Recognition of a Rothia winged helix domain by a helical minibinder

The target is a winged helix-turn-helix domain-containing protein from Rothia, and the sequence used may cover just one domain. The binder has 84 residues and three helices. All structures here are predictions, and each verdict on binding is computed from them rather than measured.

Target sequence: MSPEPVLSEPSPLPKLHEFMPAVLSYLSDGSVRTSKEIRSAVAEALGLSSRQLAAKLPSGRLVYADRTYWAYKYLEQWGAVKSPQHAHFVIMDKGRGLMVGMHYRRGGCQ

Starting binder: GEEEEDLDEEEEEELDEVWAVIKEQIAKNPGSPVGYSDDYDELFDKFEEVIEKLLADPGNLSPEQQRFLVMFYKNIPALMLAMA

Modelled complex:
């Protein structure tokens, strides 16, 4: 028995656990960012190809956009980020703690 | 360049409804975390599959899918802490 050819398997995209650090890193300067800005920045930070950006879930939603959504929603549930207004997100101290090597541990870097 | 939307506002609202269901399931099941998993990639693939089914039929979550959503949530905190 030979395995079937891999004809429909898309290029692997990073999984949700890789999207979460990208979201945190983008928000690490303390700026308030929109969900749209986060999606664009994360796609760039992860170096997603045109094929990866076009990959879709059965519902027709883009995979990378969906994974970015769940990344910031789970970060929000954890208290790593908060939403000061609809579709806007900002990092919290708990999120800075997750990204110890980023901005916050050196206050003078801000 | 933004010629096409990659996630429109209506789609985001649908996801927010799914998220509310997940939060309700988590709140109902506050017991000990179930943190064991051999393959986080497999967990994330199953998560997306369950989300897709919930989006297609919000009232059609099986008890197994409900338990999975709670278990998935409990595994993610451990992964996030490992990133630190």
């Amino acid at each position: 028995m030979s395995p079937e050819p891999v004809l429909s398997e898309p290029s692997p995209l990073p999984k949700l656990h890789e999207f979460m650090p990208a979201v945190l890193s983008y928000l690490s300067d303390g700026s308030v960012r929109t969900s749209k800005e986060i999606r664009s920045a994360v796609a760039e930070a992860l170096g997603l190809s045109s094929r990866q950006l076009a990959a879709k879930l059965p519902s027709g939603r883009l995979v990378y956009a969906d994974r970015t959504y769940w990344a910031y929603k789970y970060l929000e549930q954890w208290g790593a980020v908060k939403s000061p207004q609809h579709a806007h997100f900002v990092i919290m101290d708990k999120g800075r703690g997750l990204m110890v090597g980023m901005h916050y541990r050196r206050g003078g870097c801000q | 360049g933004e010629e096409e939307e990659d996630l429109d506002e209506e789609e985001e609202e649908e996801l927010d409804e799914v998220w509310a269901v997940i939060k309700e399931q988590i709140a109902k099941n506050p017991g000990s975390p179930v943190g064991y998993s051999d393959d986080y990639d497999e967990l994330f693939d199953k998560f997306e599959e369950v989300i897709e089914k919930l989006l297609a039929d919000p009232g059609n979550l099986s008890p197994e899918q409900q338990r999975f959503l709670v278990m998935f949530y409990k595994n993610i905190p451990a992964l996030m802490l490992a990133m630190a």

The site centers on a target helix bearing Y69, W70, K73, Y74, Q77 and W78. Nearby lie the target's nonpolar L16, M20 and L98 and its basic K15, R39, R61 and R67. Each mutant is compared with the template, the best design so far, which is initially the starting binder. Substitutions and position numbers always refer to the binder.

The first mutant, L to D at position 7 and M to I at position 80, ranks level with the template. D7 gives up the contact with target R39, but the binder's D8 and E11 form salt bridges to it, perhaps compensating. Isoleucine still reaches target W78 and L98, though not M20 or L75. Neither substitution is kept.

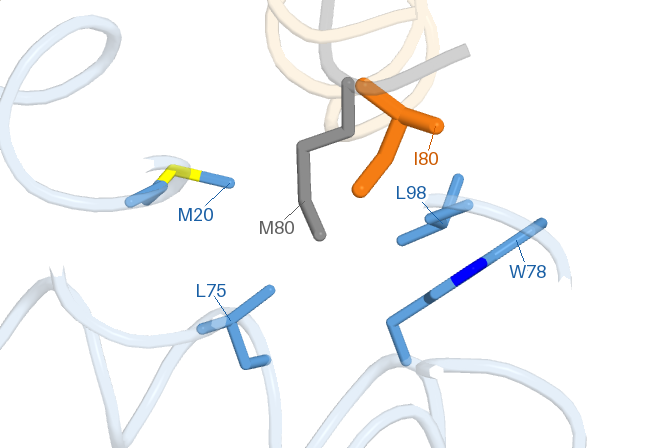
M to I at position 80 beside target M20, L75, W78 and L98, with the old side chain gray, the new one orange and target residues blue. In every panel, a dashed line is a polar contact in that particular model; the description keeps to bonds found in a majority of the models.

With E to Q at position 52 and L to M at position 79, predicted affinity is essentially unchanged. The neutral amide loses the salt bridge to target R61 and the hydrogen bonds to S59, suggesting that these matter little. Neither residue at 79 engages the target consistently.

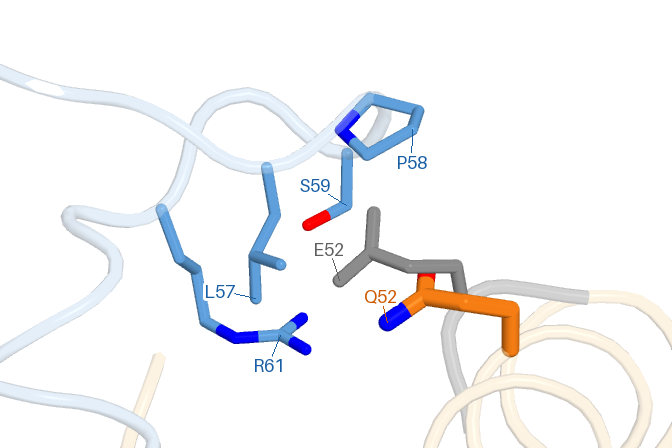
E to Q at position 52, with target L57, P58, S59 and R61.

Combining E to D at position 52, L to V at position 55 and M to L at position 80 leaves the ranking about where it was. The shorter acid still bonds to target S59 and R61, valine still meets R61, and leucine retains M20, W78 and L98. These conservative substitutions largely reproduce the old contacts and are not carried forward.

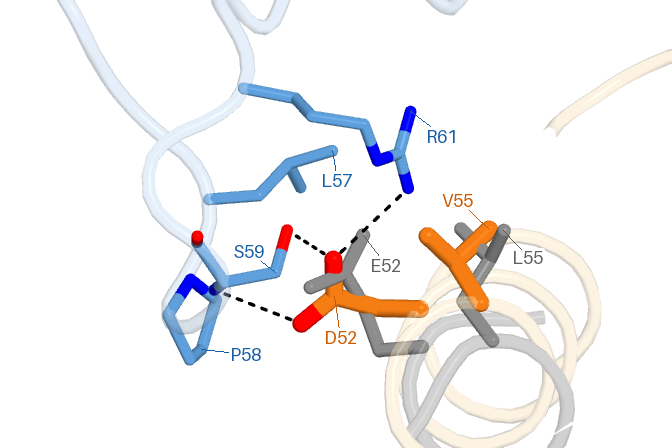
E to D at position 52 and L to V at position 55, near target L57, S59 and R61.

The mutant with V to Y at position 18 and D to W at position 45 ranks worse. In the template, V18 rests against target W70 and D45 pairs with target K15. The bulkier mutant cannot be placed reliably, so its contacts offer no explanation.

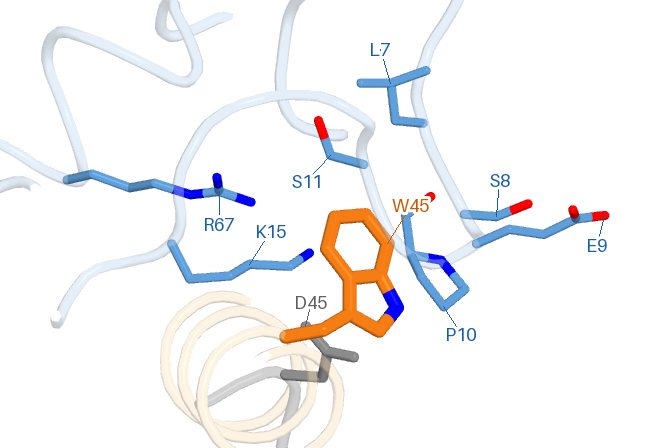
D to W at position 45, with target residues including P10, K15 and R67.

Predicted binding holds steady with E to I at position 12 and M to Y at position 80. Either residue at 12 only grazes the target. Tyrosine keeps target M20 and L98 while losing L75 and W78, so position 80 appears to accept varied shapes. The template stands.

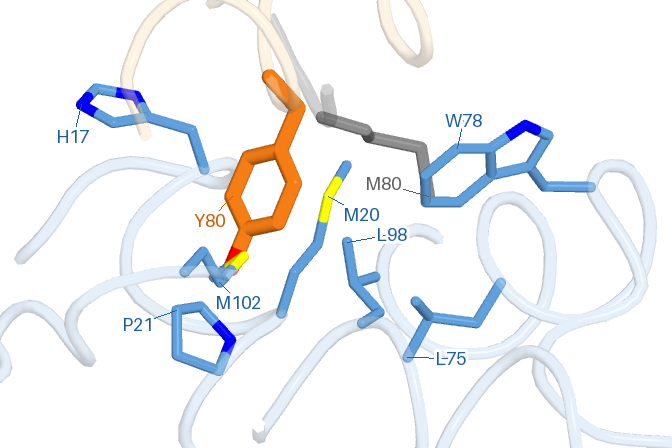
M to Y at position 80, among target M20, L75, W78 and L98.

Y to F at position 40, P to M at position 77 and M to L at position 80 together rank better. Proline touched only target W78, whereas the longer, flexible methionine also reaches Y74. L80 now lies against target M20, P21, L98 and M102, and position 40 has no consistent partner before or after. Fuller nonpolar packing by the third helix is a plausible cause, though no substitution is isolated. This mutant becomes the template.

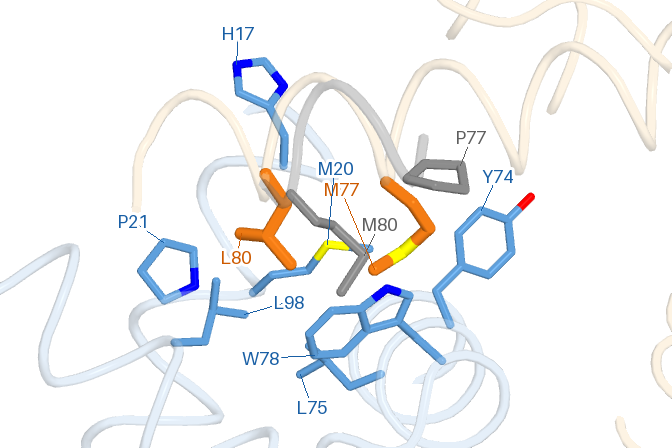
M to L at position 80 and P to M at position 77, with target M20, P21, Y74, W78 and L98.

Predicted affinity decreases sharply with Y to I at position 73, M to Q at position 83 and A to V at position 84. Isoleucine retains target Y74 but loses Q77. The backbone hydrogen bond from position 83 to target R105 disappears, and V84 only brushes L98, which alanine sat against. The third helix seems less well seated at both places.

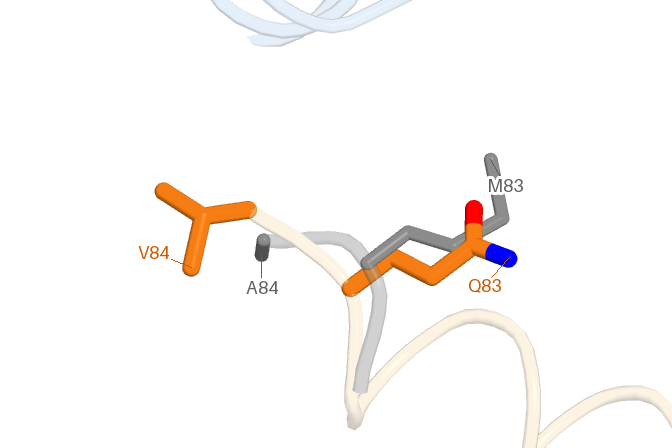
M to Q at position 83 and A to V at position 84, with the old binder laid onto the new pose and no target residue near enough to draw.

F to M at position 47 with M to Y at position 77 ranks much lower. Position 47 loses its ring and its contact with target W70, while Y77 keeps target W78 but loses Y74. Both substitutions thin the packing against the target's aromatic residues, and either could be responsible.

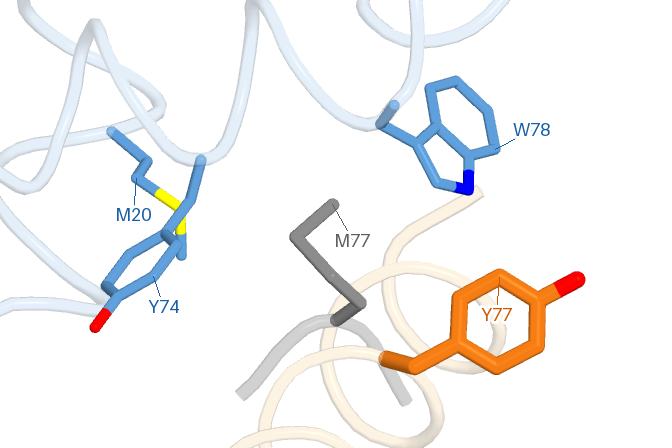
M to Y at position 77, beside target M20, Y74 and W78.

The mutant with K to H at position 23 and I to W at position 76 is predicted to bind worse. Position 23 remains marginal to target Q77. Tryptophan adds target H17 to isoleucine's partners L16, M20 and Y74, but the neighboring binder M77 loses Y74. The large ring may disturb the local fit.

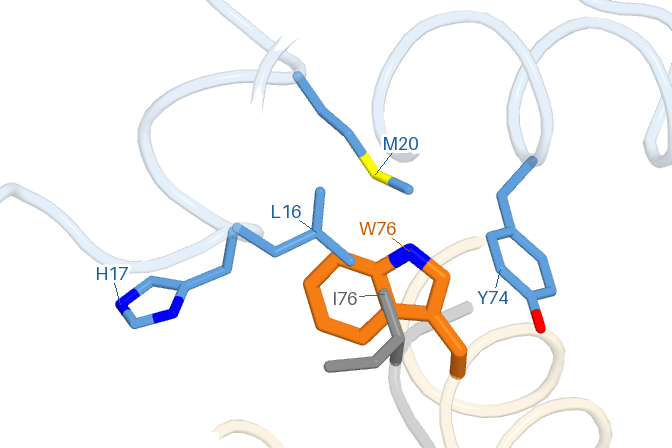
I to W at position 76, with target L16, H17, M20 and Y74.

With F to Y at position 44 and E to D at position 52, predicted affinity increases. The ring at 44 stays against target K15 and L16, and tyrosine, with its added hydroxyl, hydrogen-bonds to H17 and the backbone of L16 and H17. D52 keeps the salt bridge to target R61 but loses the bond to S59. Since aspartate at 52 appeared in an earlier neutral mutant, tyrosine is the likelier contributor. Both substitutions enter the template.

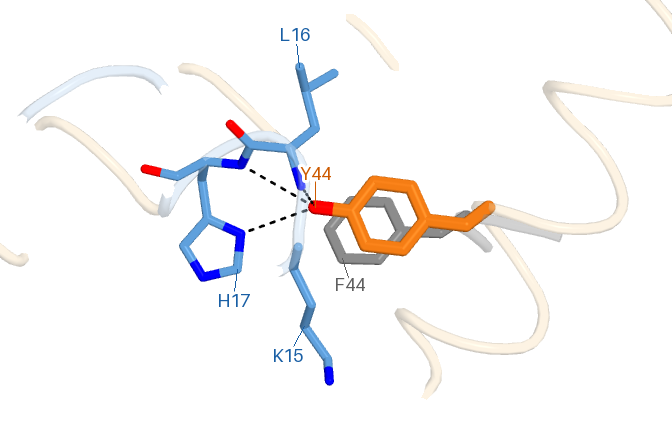
F to Y at position 44, next to target K15, L16 and H17.

E to R at position 13 with I to V at position 51 ranks higher. Arginine reaches target H86, where glutamate had no lasting partner, and the smaller valine preserves contact with target W70. The binder's Y44 also shifts, touching target R67 and hydrogen-bonding to D66. The contacts do not show which difference matters most. This mutant is the new template.

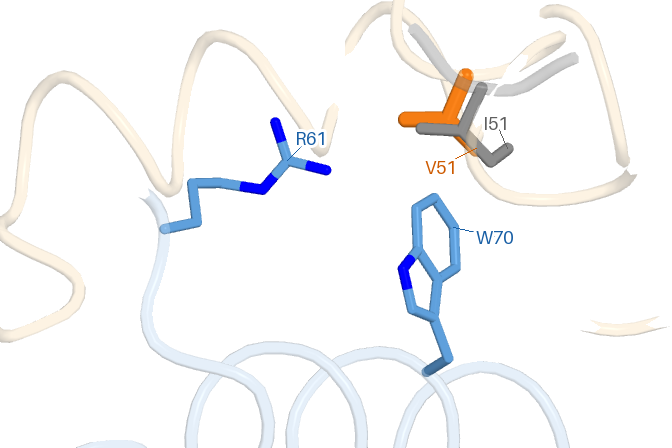
I to V at position 51, with target R61 and W70.

Predicted binding is far weaker with L to Y at position 15, F to Y at position 47 and L to F at position 81. The tyrosines keep the old contacts and add hydrogen bonds, from position 15 to target D66 and from position 47 to target Y74. However, F81 withdraws from target W78, and binder D16 loses its salt bridge to target K73. The new bonds may not repay these losses or the cost of taking hydroxyls out of water.

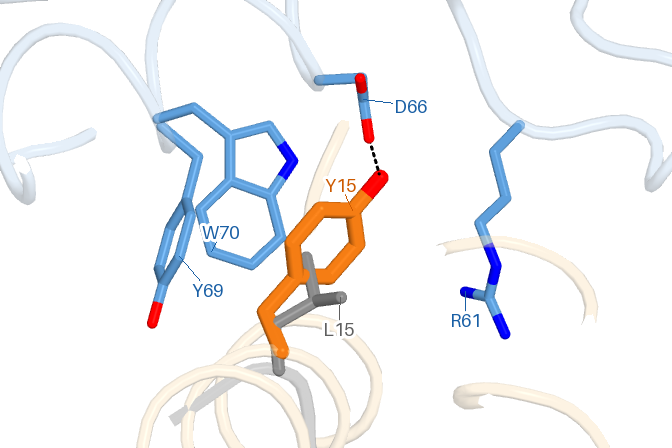
L to Y at position 15, among target R61, D66, Y69 and W70.

Trimming D to G at position 52 and L to A at position 55 makes no real difference to the rank. The salt bridge from 52 to target R61 vanishes, as does the faint contact from 55. As with glutamine earlier, the acid at 52 seems dispensable. Binder R13 also leaves target H86 without evident cost. The template is retained.

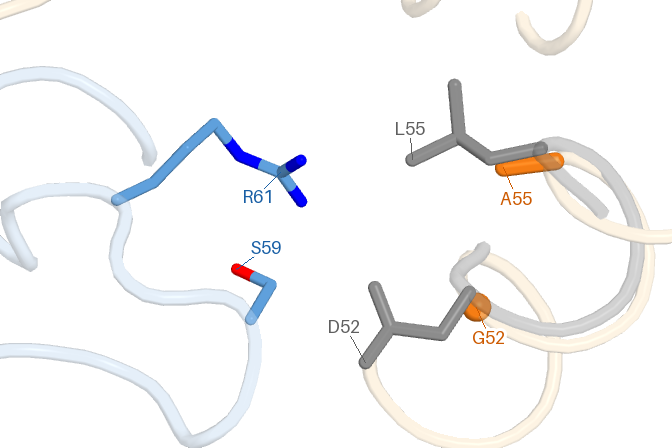
D to G at position 52 and L to A at position 55, near target S59 and R61.

D to G at position 6 with Y to H at position 73 ranks lower. Glycine cannot replace the salt bridge to target R39. Histidine still meets target Y74 and Q77, but lacks the hydrogen bond that the longer tyrosine makes to the backbone of W78 in this template.

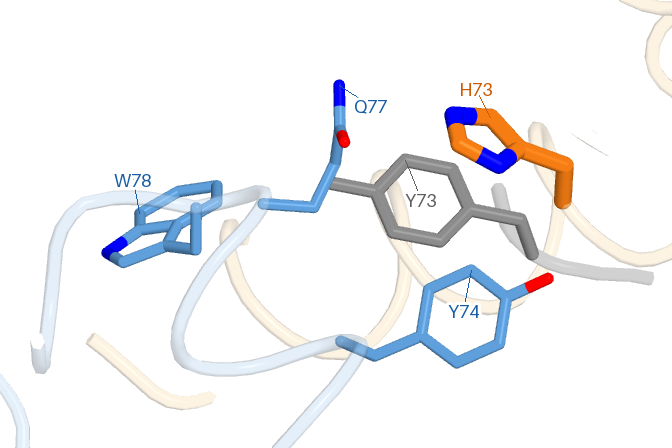
Y to H at position 73, with target Y74, Q77 and W78.

Pairing E to D at position 5 with Y to H at position 73 also decreases predicted affinity. Either acid at 5 only skims the target near L62. Histidine gains a hydrogen bond to target Y74 but again misses the W78 backbone. As the substitution common to both mutants, it is the probable cause.

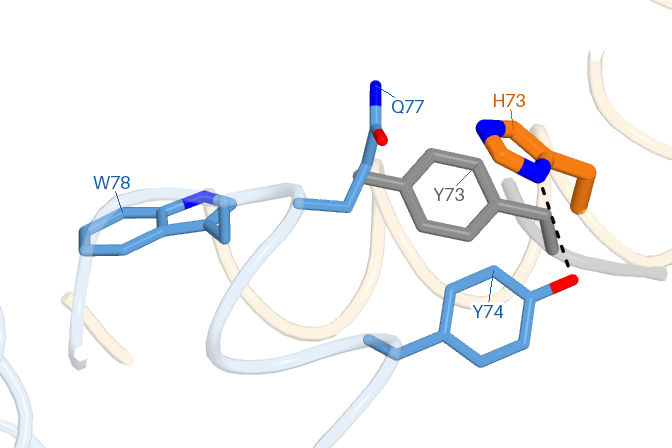
Y to H at position 73 in this mutant, beside target Y74, Q77 and W78.

The mutant with D to E at position 16, Y to F at position 73 and I to F at position 76 ranks far worse. E16 keeps the backbone hydrogen bond to target Y69 but loses the side-chain bond and the salt bridge to K73, suggesting that length matters as well as charge. F73 touches target W70 but has no hydroxyl for the W78 backbone. F76 meets the same residues as isoleucine, so the lost polar bonds are the most visible explanation.

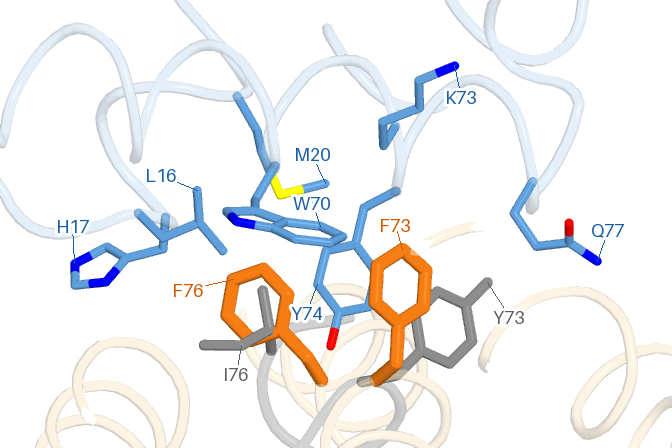
I to F at position 76 and Y to F at position 73, with target L16, M20, W70, Y74 and Q77.

R to E at position 13, D to P at position 16 and E to I at position 48 give weaker predicted binding. E13 loses target H86. Proline, which tends to disrupt helices, forfeits the bonds to target Y69 and K73. Isoleucine keeps target L57 and removes a like-charge approach to D66, but sacrifices a salt bridge to R61. The combined polar losses may outweigh that relief.

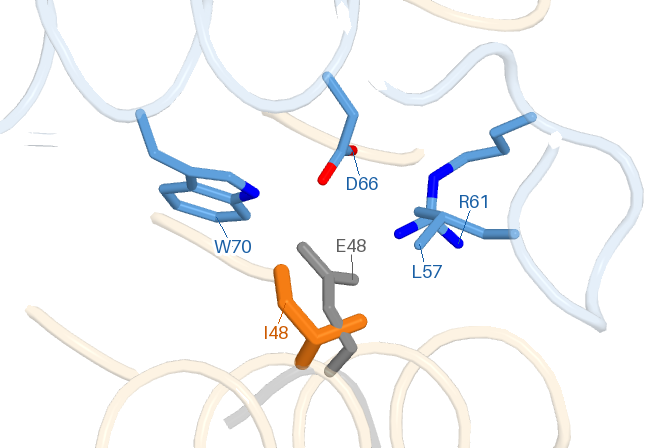
E to I at position 48, among target L57, R61, D66 and W70.

The best design is therefore the template carrying F40, M77, L80, Y44, D52, R13 and V51. It ranks far better than the starting binder, and its interface is predicted with confidence.

Final binder: GEEEEDLDEEEERELDEVWAVIKEQIAKNPGSPVGYSDDFDELYDKFEEVVDKLLADPGNLSPEQQRFLVMFYKNIMALLLAMA

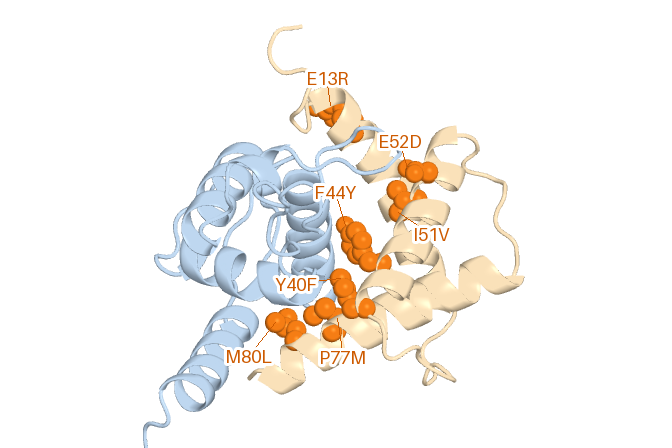
The final complex, with the target pale blue, the binder pale orange and side chains that differ from the start as orange spheres.

The predictions favor a binder that covers the target's aromatic helix with nonpolar side chains. Binder L15, W19, I22, F47 and V51 gather around target W70, while F72, I76, M77, L80 and L81 span the surface formed by target L16, M20, Y74, W78 and L98. Aliphatic side chains appear to suit positions 76, 77 and 81, whereas position 80 is more permissive.

The favored polar residues are aspartate at 16 for target Y69 and K73, tyrosine at 73 for the target's W78 backbone, and tyrosine at 44 near target D66 and R67. Acids at 6 and 48 complement target R39 and R61, while the acid at 52 appears optional. Although the substitutions were tested only in combination, the predictions argue against replacing D16, F47 or Y73, and against adding large rings at positions 15, 76, 77 or 81, even when these bring new contacts.